Recognition of a MaoC-like domain by a designed minibinder

A proline set into a helix offered a small, rigid, nonpolar surface on the target, a MaoC-like domain-containing protein from Pseudonocardiaceae. Nearby lay an arginine-rich strand, its backbone available for pairing. The binder was a 64-residue miniprotein. All structures and outcomes described here were computed by a prediction model rather than measured, and real binding may differ.

Target sequence: MSAAEPADRVAAVGDELPPFTAVADPEHMKTIAALLGDPNMIHLDPNVSAALGFGERVVNQGPINLGWVHTMLVRWAGGADRVRSSRFRFRDNVFGGERVVAGGRVTAVGSGEIECEVWLDVERDGVVVRAVSGTAVVARVGRA

Starting binder sequence: MPEIVVEIEFKPDDDDGDDDVEVTIKISSSDGKSAKKHFKLPSKSIGNGVYFFFIFKFLFSFFQ

In silico complex, binder last:
């Protein structure tokens, strides 16, 4: 467990962001659907999925995958208000039960902002699959 | 499968001295579908995480 201090954002090109690890848990998918009030998320319920013949593995919804990357960014940046922009490309699915790692690397440092590449990787059958790739611009917290 | 790109931008809004943040979300797909949404949120909703609700609700509607 570590906490990023918002006032000390010293970065150099090539620095790795602290990773965020999660498991694609179908029960968490149900909780998120309930919080968002989105009835379409009910179709990813294991009981509904089993009745439709998909078995016990659900496909994780893209916004959840994006949410893990954004969580990593927010933790590193020291607040969601410090993530000025982000761009995500969805490359592959994540299935229920899979372990994912959100990661990133600093690609540029400007006077008021830091640019990063970011990703979400899943280990599948001994191979790393990149489910999400992207970029982000993070406010450079005043060191003063 | 189609390539989906999501862009999210946060801009401060200083118009009337309120501490608001403008959020723009653009979604596009290689099969030609696209969507755009613009929100104005209090900046404290960013600091306490409430903004997740609005952004991800919009994203889930597109992915449905």
């Amino acid at each position: 467990m570590s906490a990023a201090e918002p006032a000390d954002r010293v970065a150099a090109v090539g620095d790795e962001l602290p990773p965020f690890t999660a498991v694609a848990d179908p029960e968490h998918m149900k909780t998120i659907a309930a919080l968002l009030g989105d009835p379409n998320m009910i179709h990813l319920d294991p009981n509904v999925s089993a009745a439709l013949g998909f078995g016990e593995r659900v496909v994780n919804q893209g916004p959840i995958n994006l949410g893990w990357v954004h969580t990593m960014l927010v933790r590193w940046a020291g607040g969601a208000d410090r993530v000025r922009s982000s761009r995500f490309r969805f490359r592959d699915n994540v299935f229920g039960g899979e372990r994912v790692v959100a990661g990133g690397r600093v690609t540029a440092v400007g006077s008021g902002e830091i640019e990063c590449e970011v990703w979400l990787d899943v280990e599948r059958d001994g191979v790393v699959v990149r489910a999400v790739s992207g970029t982000a611009v993070v406010a450079r917290v005043g060191r003063a | 499968m189609p390539e989906i790109v999501v862009e999210i931008e946060f801009k401060p809004d200083d118009d009337d001295g309120d501490d608001d943040v403008e959020v723009t979300i653009k979604i596009s797909s290689s099969d030609g579908k696209s969507a755009k949404k613009h929100f104005k949120l209090p900046s404290k909703s960013i600091g306490n995480g409430v903004y997740f609700f609005f952004i991800f609700k919009f994203l889930f509607s597109f992915f449905q």

In the starting model, the binder's first strand paired with the target strand from R84 to F90. The binder's second helix lay across the target's L36, H70 and the proline, P63, while its first helix reached the target's A80 and D81. Every substitution was made in the binder, and each mutant was compared with the running best, initially the starting design.

With V5I, the binder likely ranked alongside the running best. Valine at this first-strand position had rested against the target's R87 and R89, and isoleucine did the same. Both are beta-branched and suit a strand, and the extra carbon found no new partner. Valine was retained.

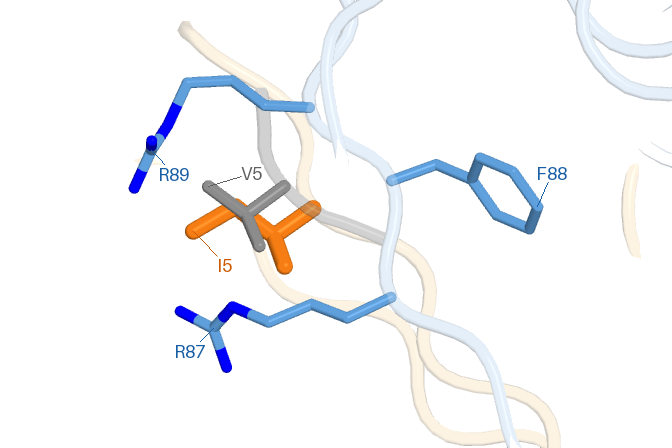
V5I is shown by the target's R87, F88 and R89, with the old side chain gray, the new one orange and target residues blue. Throughout, dashed lines are the polar contacts of just the one model drawn; only those that persist from model to model count as bonds in the text.

With I8H, the binder was predicted to grip the target worse. Farther along the strand, isoleucine had made a backbone-to-backbone hydrogen bond with the target's S86. Histidine still touched and hydrogen-bonded to S86, but the backbone pairing was gone. A break in the shared sheet may have outweighed a new contact between the binder's F56 and the target's L36. The mutant was dropped.

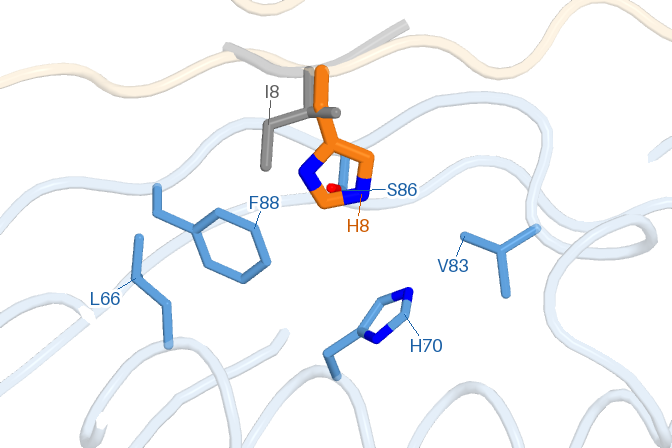
I8H is shown among the target's L66, H70, V83, S86 and F88.

As a variant of the running best, the E3I, V6I and E9K mutant was a weaker predicted binder and was set aside. The binder's I6 and K9 kept their predecessors' contacts, but I3 could not form the glutamate's salt bridge to the target's R89. The binder's E7 also lost the target's R87, and its I4 stopped packing against F90. Removing acids and adding a lysine opposite arginines was a plausible liability, although no substitution was isolated.

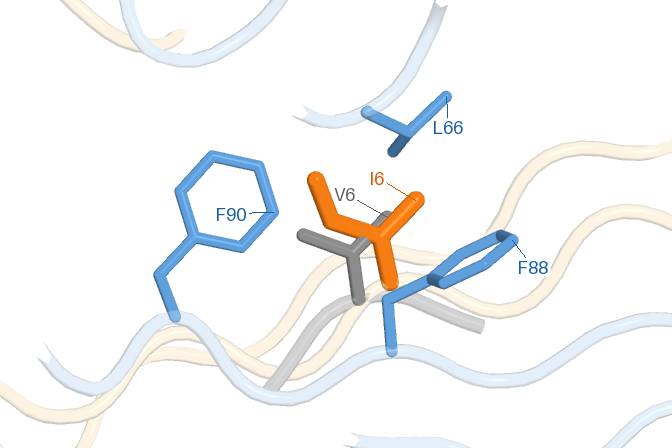
V6I is shown beside the target's L66, F88 and F90.

With I25V, I46L, G49N and Q64N, the binder likely ranked level with the running best, which stayed in place. In the first helix, leucine 46 kept the target's D81 but lost A80, which the new loop asparagine at 49 only grazed. Position 25, in the second strand, had no steady target contact before or after, and the binder's last residue gave up a faint touch on the target's N40.

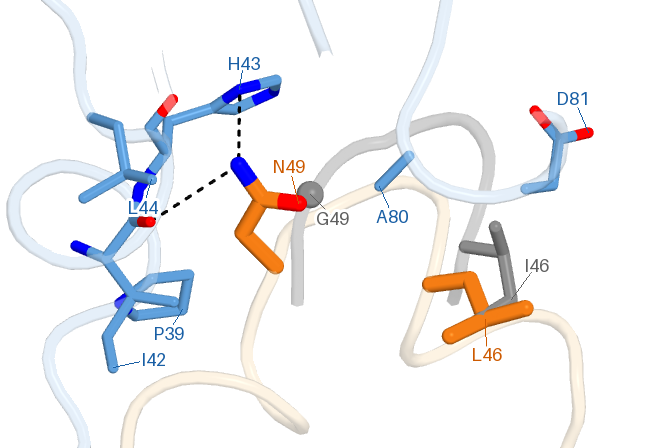
I46L and G49N are shown with target residues including A80 and D81.

With E3D, V5T, F63H and Q64M, the modelled grip was worse, and none was kept. The binder's D3 preserved the salt bridge to the target's R89, but neither it nor T5 packed against that arginine. The binder's F63, late in the second helix, had covered the target's G62, P63 and F90. Histidine left this patch and merely brushed D38 and N40, while the binder's M64 took its place. The exchange suggested that the patch preferred a nonpolar occupant.

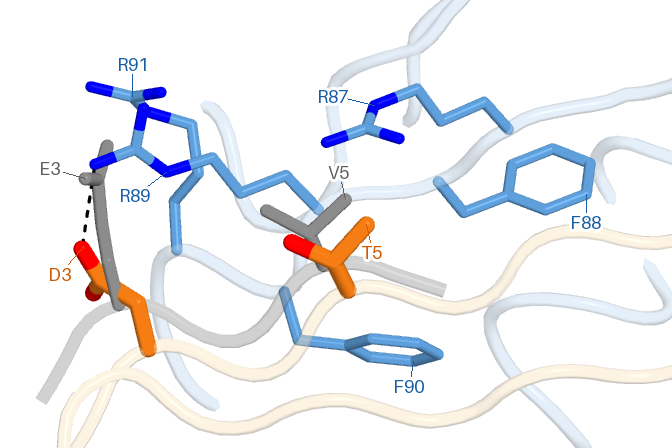
V5T and E3D are shown along the target strand around R87 and R89.

As a variant of the running best, L59M was an equally effective binder by prediction. Leucine in the second helix had touched the target's P63, and the longer methionine also reached L66 and F90. The binder's F56 gained the target's L36 as well. These added contacts brought no evident benefit, and leucine stayed.

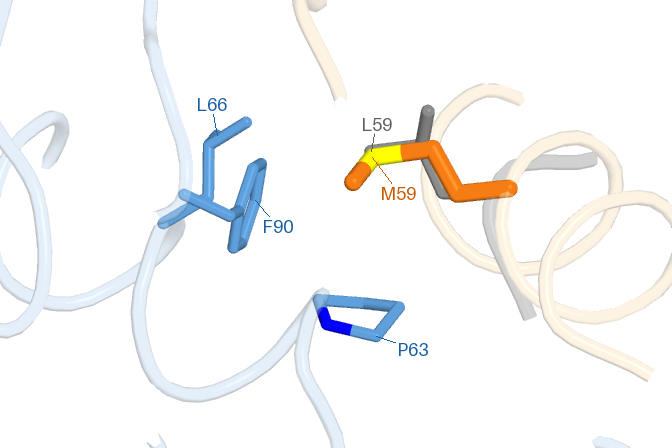
L59M is shown against the target's P63, L66 and F90.

With I8W, F53M and F56P, the binder likely ranked below the running best and was discarded. The original residues had engaged the target's S86, L36, and P63 with G67, respectively. The mutant could not be placed reliably, so its contacts were unknown. Proline lacks the amide hydrogen that a helix needs, and tryptophan might have crowded the strand, but neither explanation was tested separately.

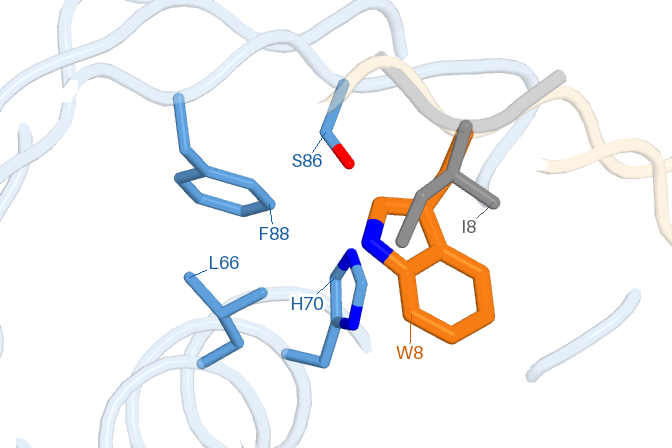
I8W is shown near the target's L66, H70, S86 and F88.

With F56M alone, the binder was predicted to grip the target better. Phenylalanine in the second helix had lain against the target's P63 and G67, whereas methionine touched only P63. The contacts therefore did not explain the gain, though a flexible chain may have let the helix settle more easily than a rigid ring did. This mutant became the running best.

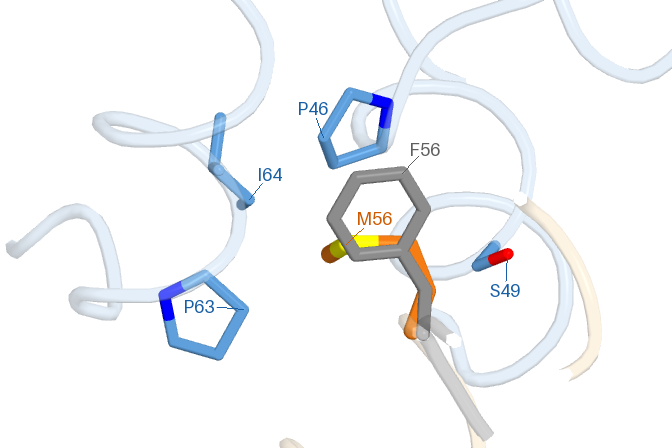
F56M is shown with target residues including P63 and I64, the old binder being laid onto the new pose.

As a variant of the new running best, I46L was a stronger predicted binder and was carried forward. Both isomers packed against the target's A80 and D81, but the binder's I8 now also reached the target's L66. Leucine generally suits helices better and may have allowed a small adjustment of the interface. Its earlier appearance, among other substitutions and before F56M, had brought no net gain, so the benefit may have depended on context.

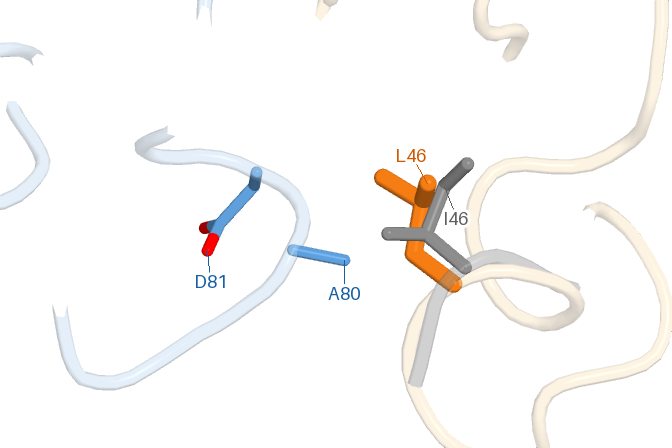
I46L is shown at the target's A80 and D81, with the old binder laid onto the new pose.

With Q64N, the binder likely ranked alongside the running best. The terminal glutamine had only skimmed the target's loop residues D38 and N40, and the shorter amide engaged them no more firmly. Glutamine remained.

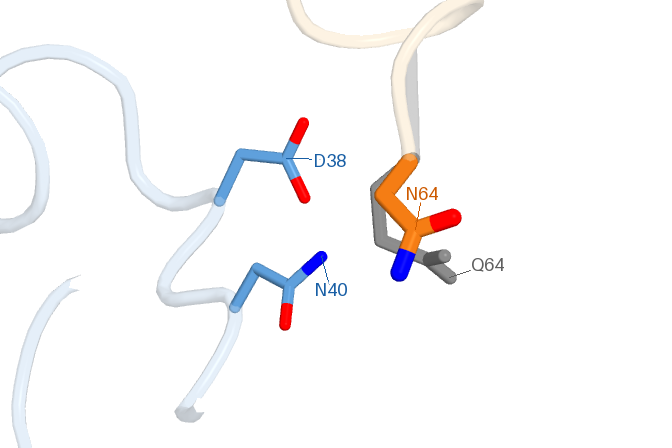
Q64N is shown beside the target's D38 and N40.

With F52W, F60L and F63M, all in the second helix, the computed grip improved, giving a new running best. Tryptophan kept the phenylalanine's contacts with the target's L66, G67 and H70 and added a hydrogen bond to the backbone of P63. The binder's L60 held the target's L36, D38, Q61 and P63 but released I32, and its M63 held P63 and F90 but released G62. The binder's V6 and I8 also lost some packing. Better fit seemed to outweigh these losses, though the credit belonged to the set.

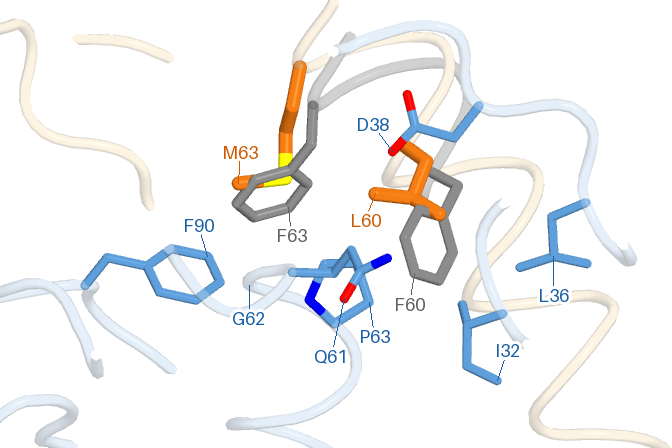
F60L and F63M are shown around the target's L36, Q61, P63 and F90.

As a variant of the running best, the E3T, E22T, L41I and Q64N mutant was a stronger predicted binder and was adopted. The binder's E3 had by then almost lost the target's R89, and threonine packed against it. Asparagine 64 hydrogen-bonded to the target's D38 and N40, where glutamine had only grazed the loop. Positions 22 and 41, in the second and third strands, made no steady target contact. Since Q64N alone had been neutral on an earlier design, it could not be singled out as the cause.

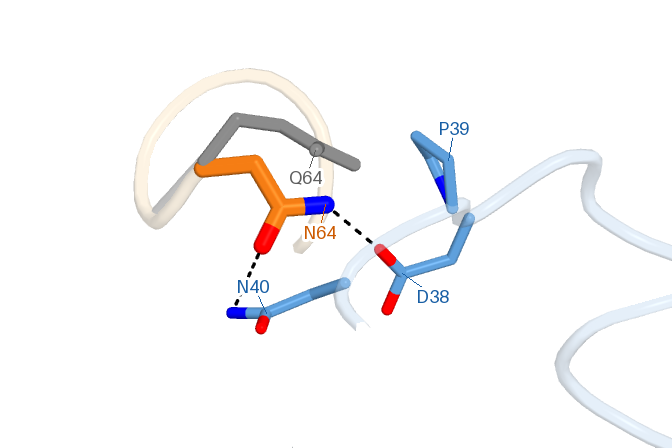
Q64N is shown with the target's D38, P39 and N40.

With L46K, Y51L and L60V, the binder likely ranked far below the running best and was not kept. Lysine 46 hydrogen-bonded to the backbone of the target's D81 but lost A80. The binder's Y51, in the second helix, had both packed against and hydrogen-bonded to the target's H70, and leucine did neither. The shorter valine 60 lost the target's Q61. Contacts shifted elsewhere too, with the binder's F10 also leaving H70, so uncovering that histidine may have contributed.

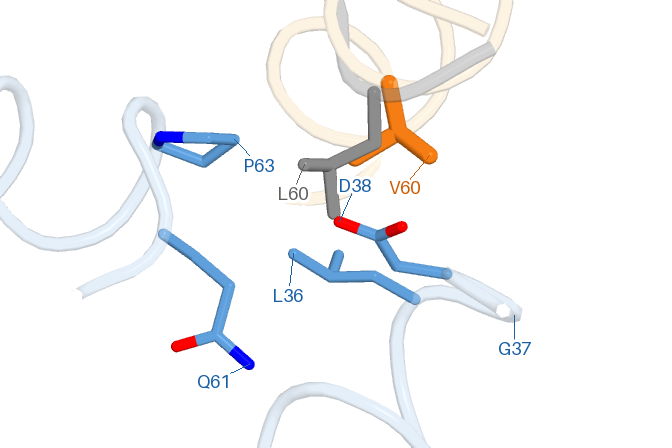
L60V is shown near the target's L36, D38, Q61 and P63.

With I4V, I8V, W52F and M56F, the predicted grip was far worse, and the running best stood. Both valines preserved the strand's backbone pairing. Phenylalanine 52 lacked the tryptophan's contact with the target's H70. Phenylalanine 56 added the target's I32 and Q61 to the methionine's L36, P63 and I64, but the binder's M63 came off the proline. The ring may have displaced its helical neighbours, consistent with the earlier gain from removing it.

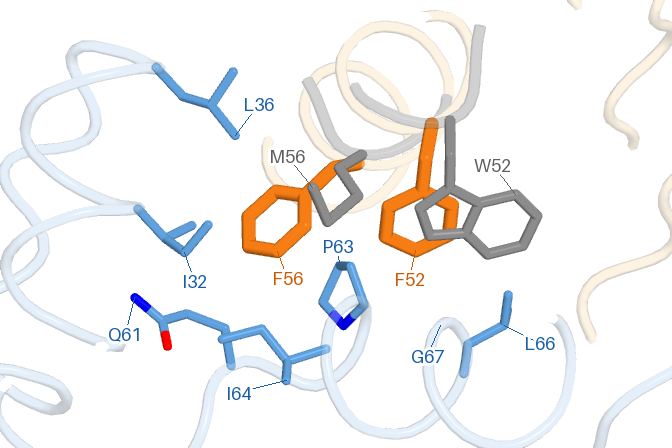
M56F and W52F are shown with target residues including L36, P63, I64 and L66.

As a variant of the running best, the M56F, M63Y and N64K mutant was a far weaker predicted binder and was also dropped. Phenylalanine 56 touched the same residues as methionine. Tyrosine 63, like histidine before it, failed to occupy the target's P63 and F90 patch. Lysine 64 exchanged the hydrogen bonds to the target's D38 and N40 for a glancing contact with G37. The end of the binder had thus largely disengaged, a likely part of the cost.

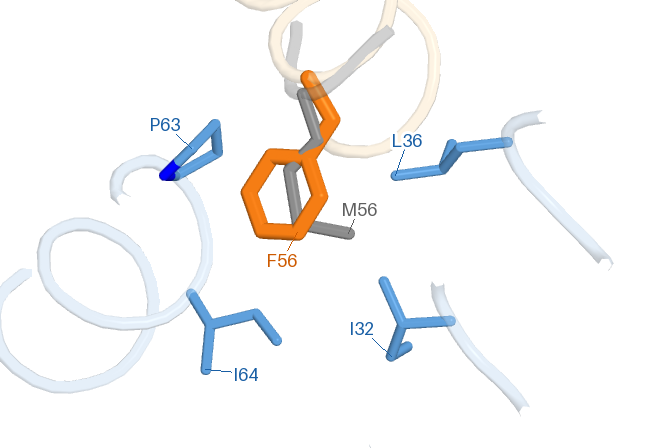
M56F is shown against the target's I32, L36, P63 and I64.

With V5L, E7D, L59A and L60Y, the binder likely ranked below the running best. Leucine 5 lost the target's R87, although aspartate 7 kept its salt bridge there. Alanine 59 still touched the target's P63 but offered less nonpolar surface, and tyrosine 60 lost the target's D38. These modest changes did not identify a single cause, and none was retained.

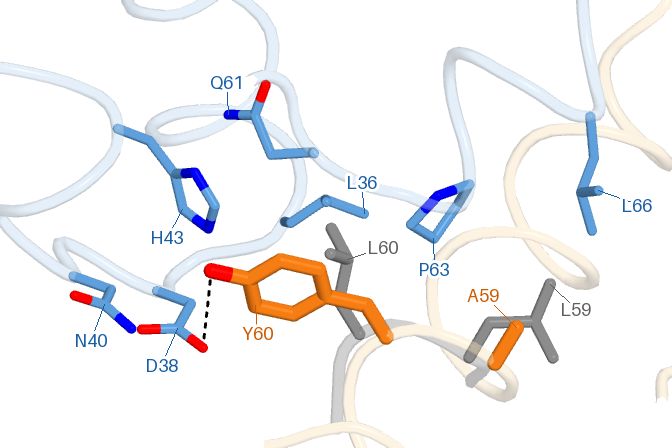
L60Y and L59A are shown with target residues including L36, D38, Q61 and P63.

The best design overall combined E3T, E22T, L41I, I46L, F52W, F56M, F60L, F63M and Q64N. It was predicted to bind far better than the start, with a confidently modelled interface.

Final binder sequence: MPTIVVEIEFKPDDDDGDDDVTVTIKISSSDGKSAKKHFKIPSKSLGNGVYWFFIMKFLLSFMN

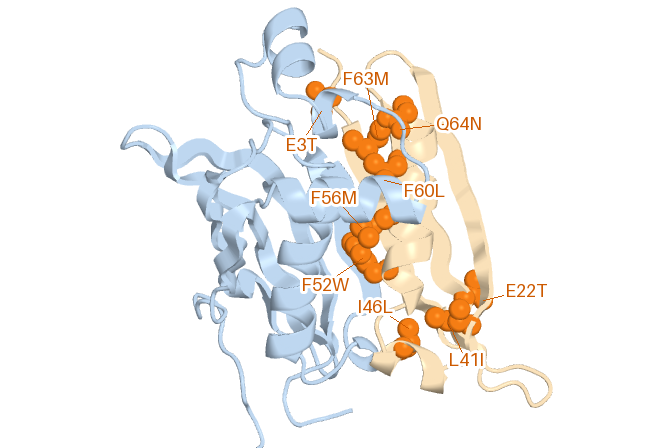
The final complex is shown with the target pale blue, the binder pale orange and side chains that differ from the start as orange spheres.

The predictions favored a binder strand whose residues 4, 6, 8 and 10 paired with the backbone of the target's F90, F88, S86 and R84, with a beta-branched residue at 5 and an acid at 7 facing the arginines. Around the target's P63, they favored aliphatic side chains: methionine at binder positions 56 and 63, leucine at 60, and leucine or methionine at 59. Aromatics suited the target's H70, met by the binder's Y51 and W52. Leucine at 46 suited the target's A80 and D81, and asparagine at 64 could engage its D38 and N40. The features to avoid, mostly inferred from combined substitutions, were bulky rings at binder position 8, phenylalanine or proline at 56, polar aromatics at 60 and 63, and the loss of partners for the target's H70.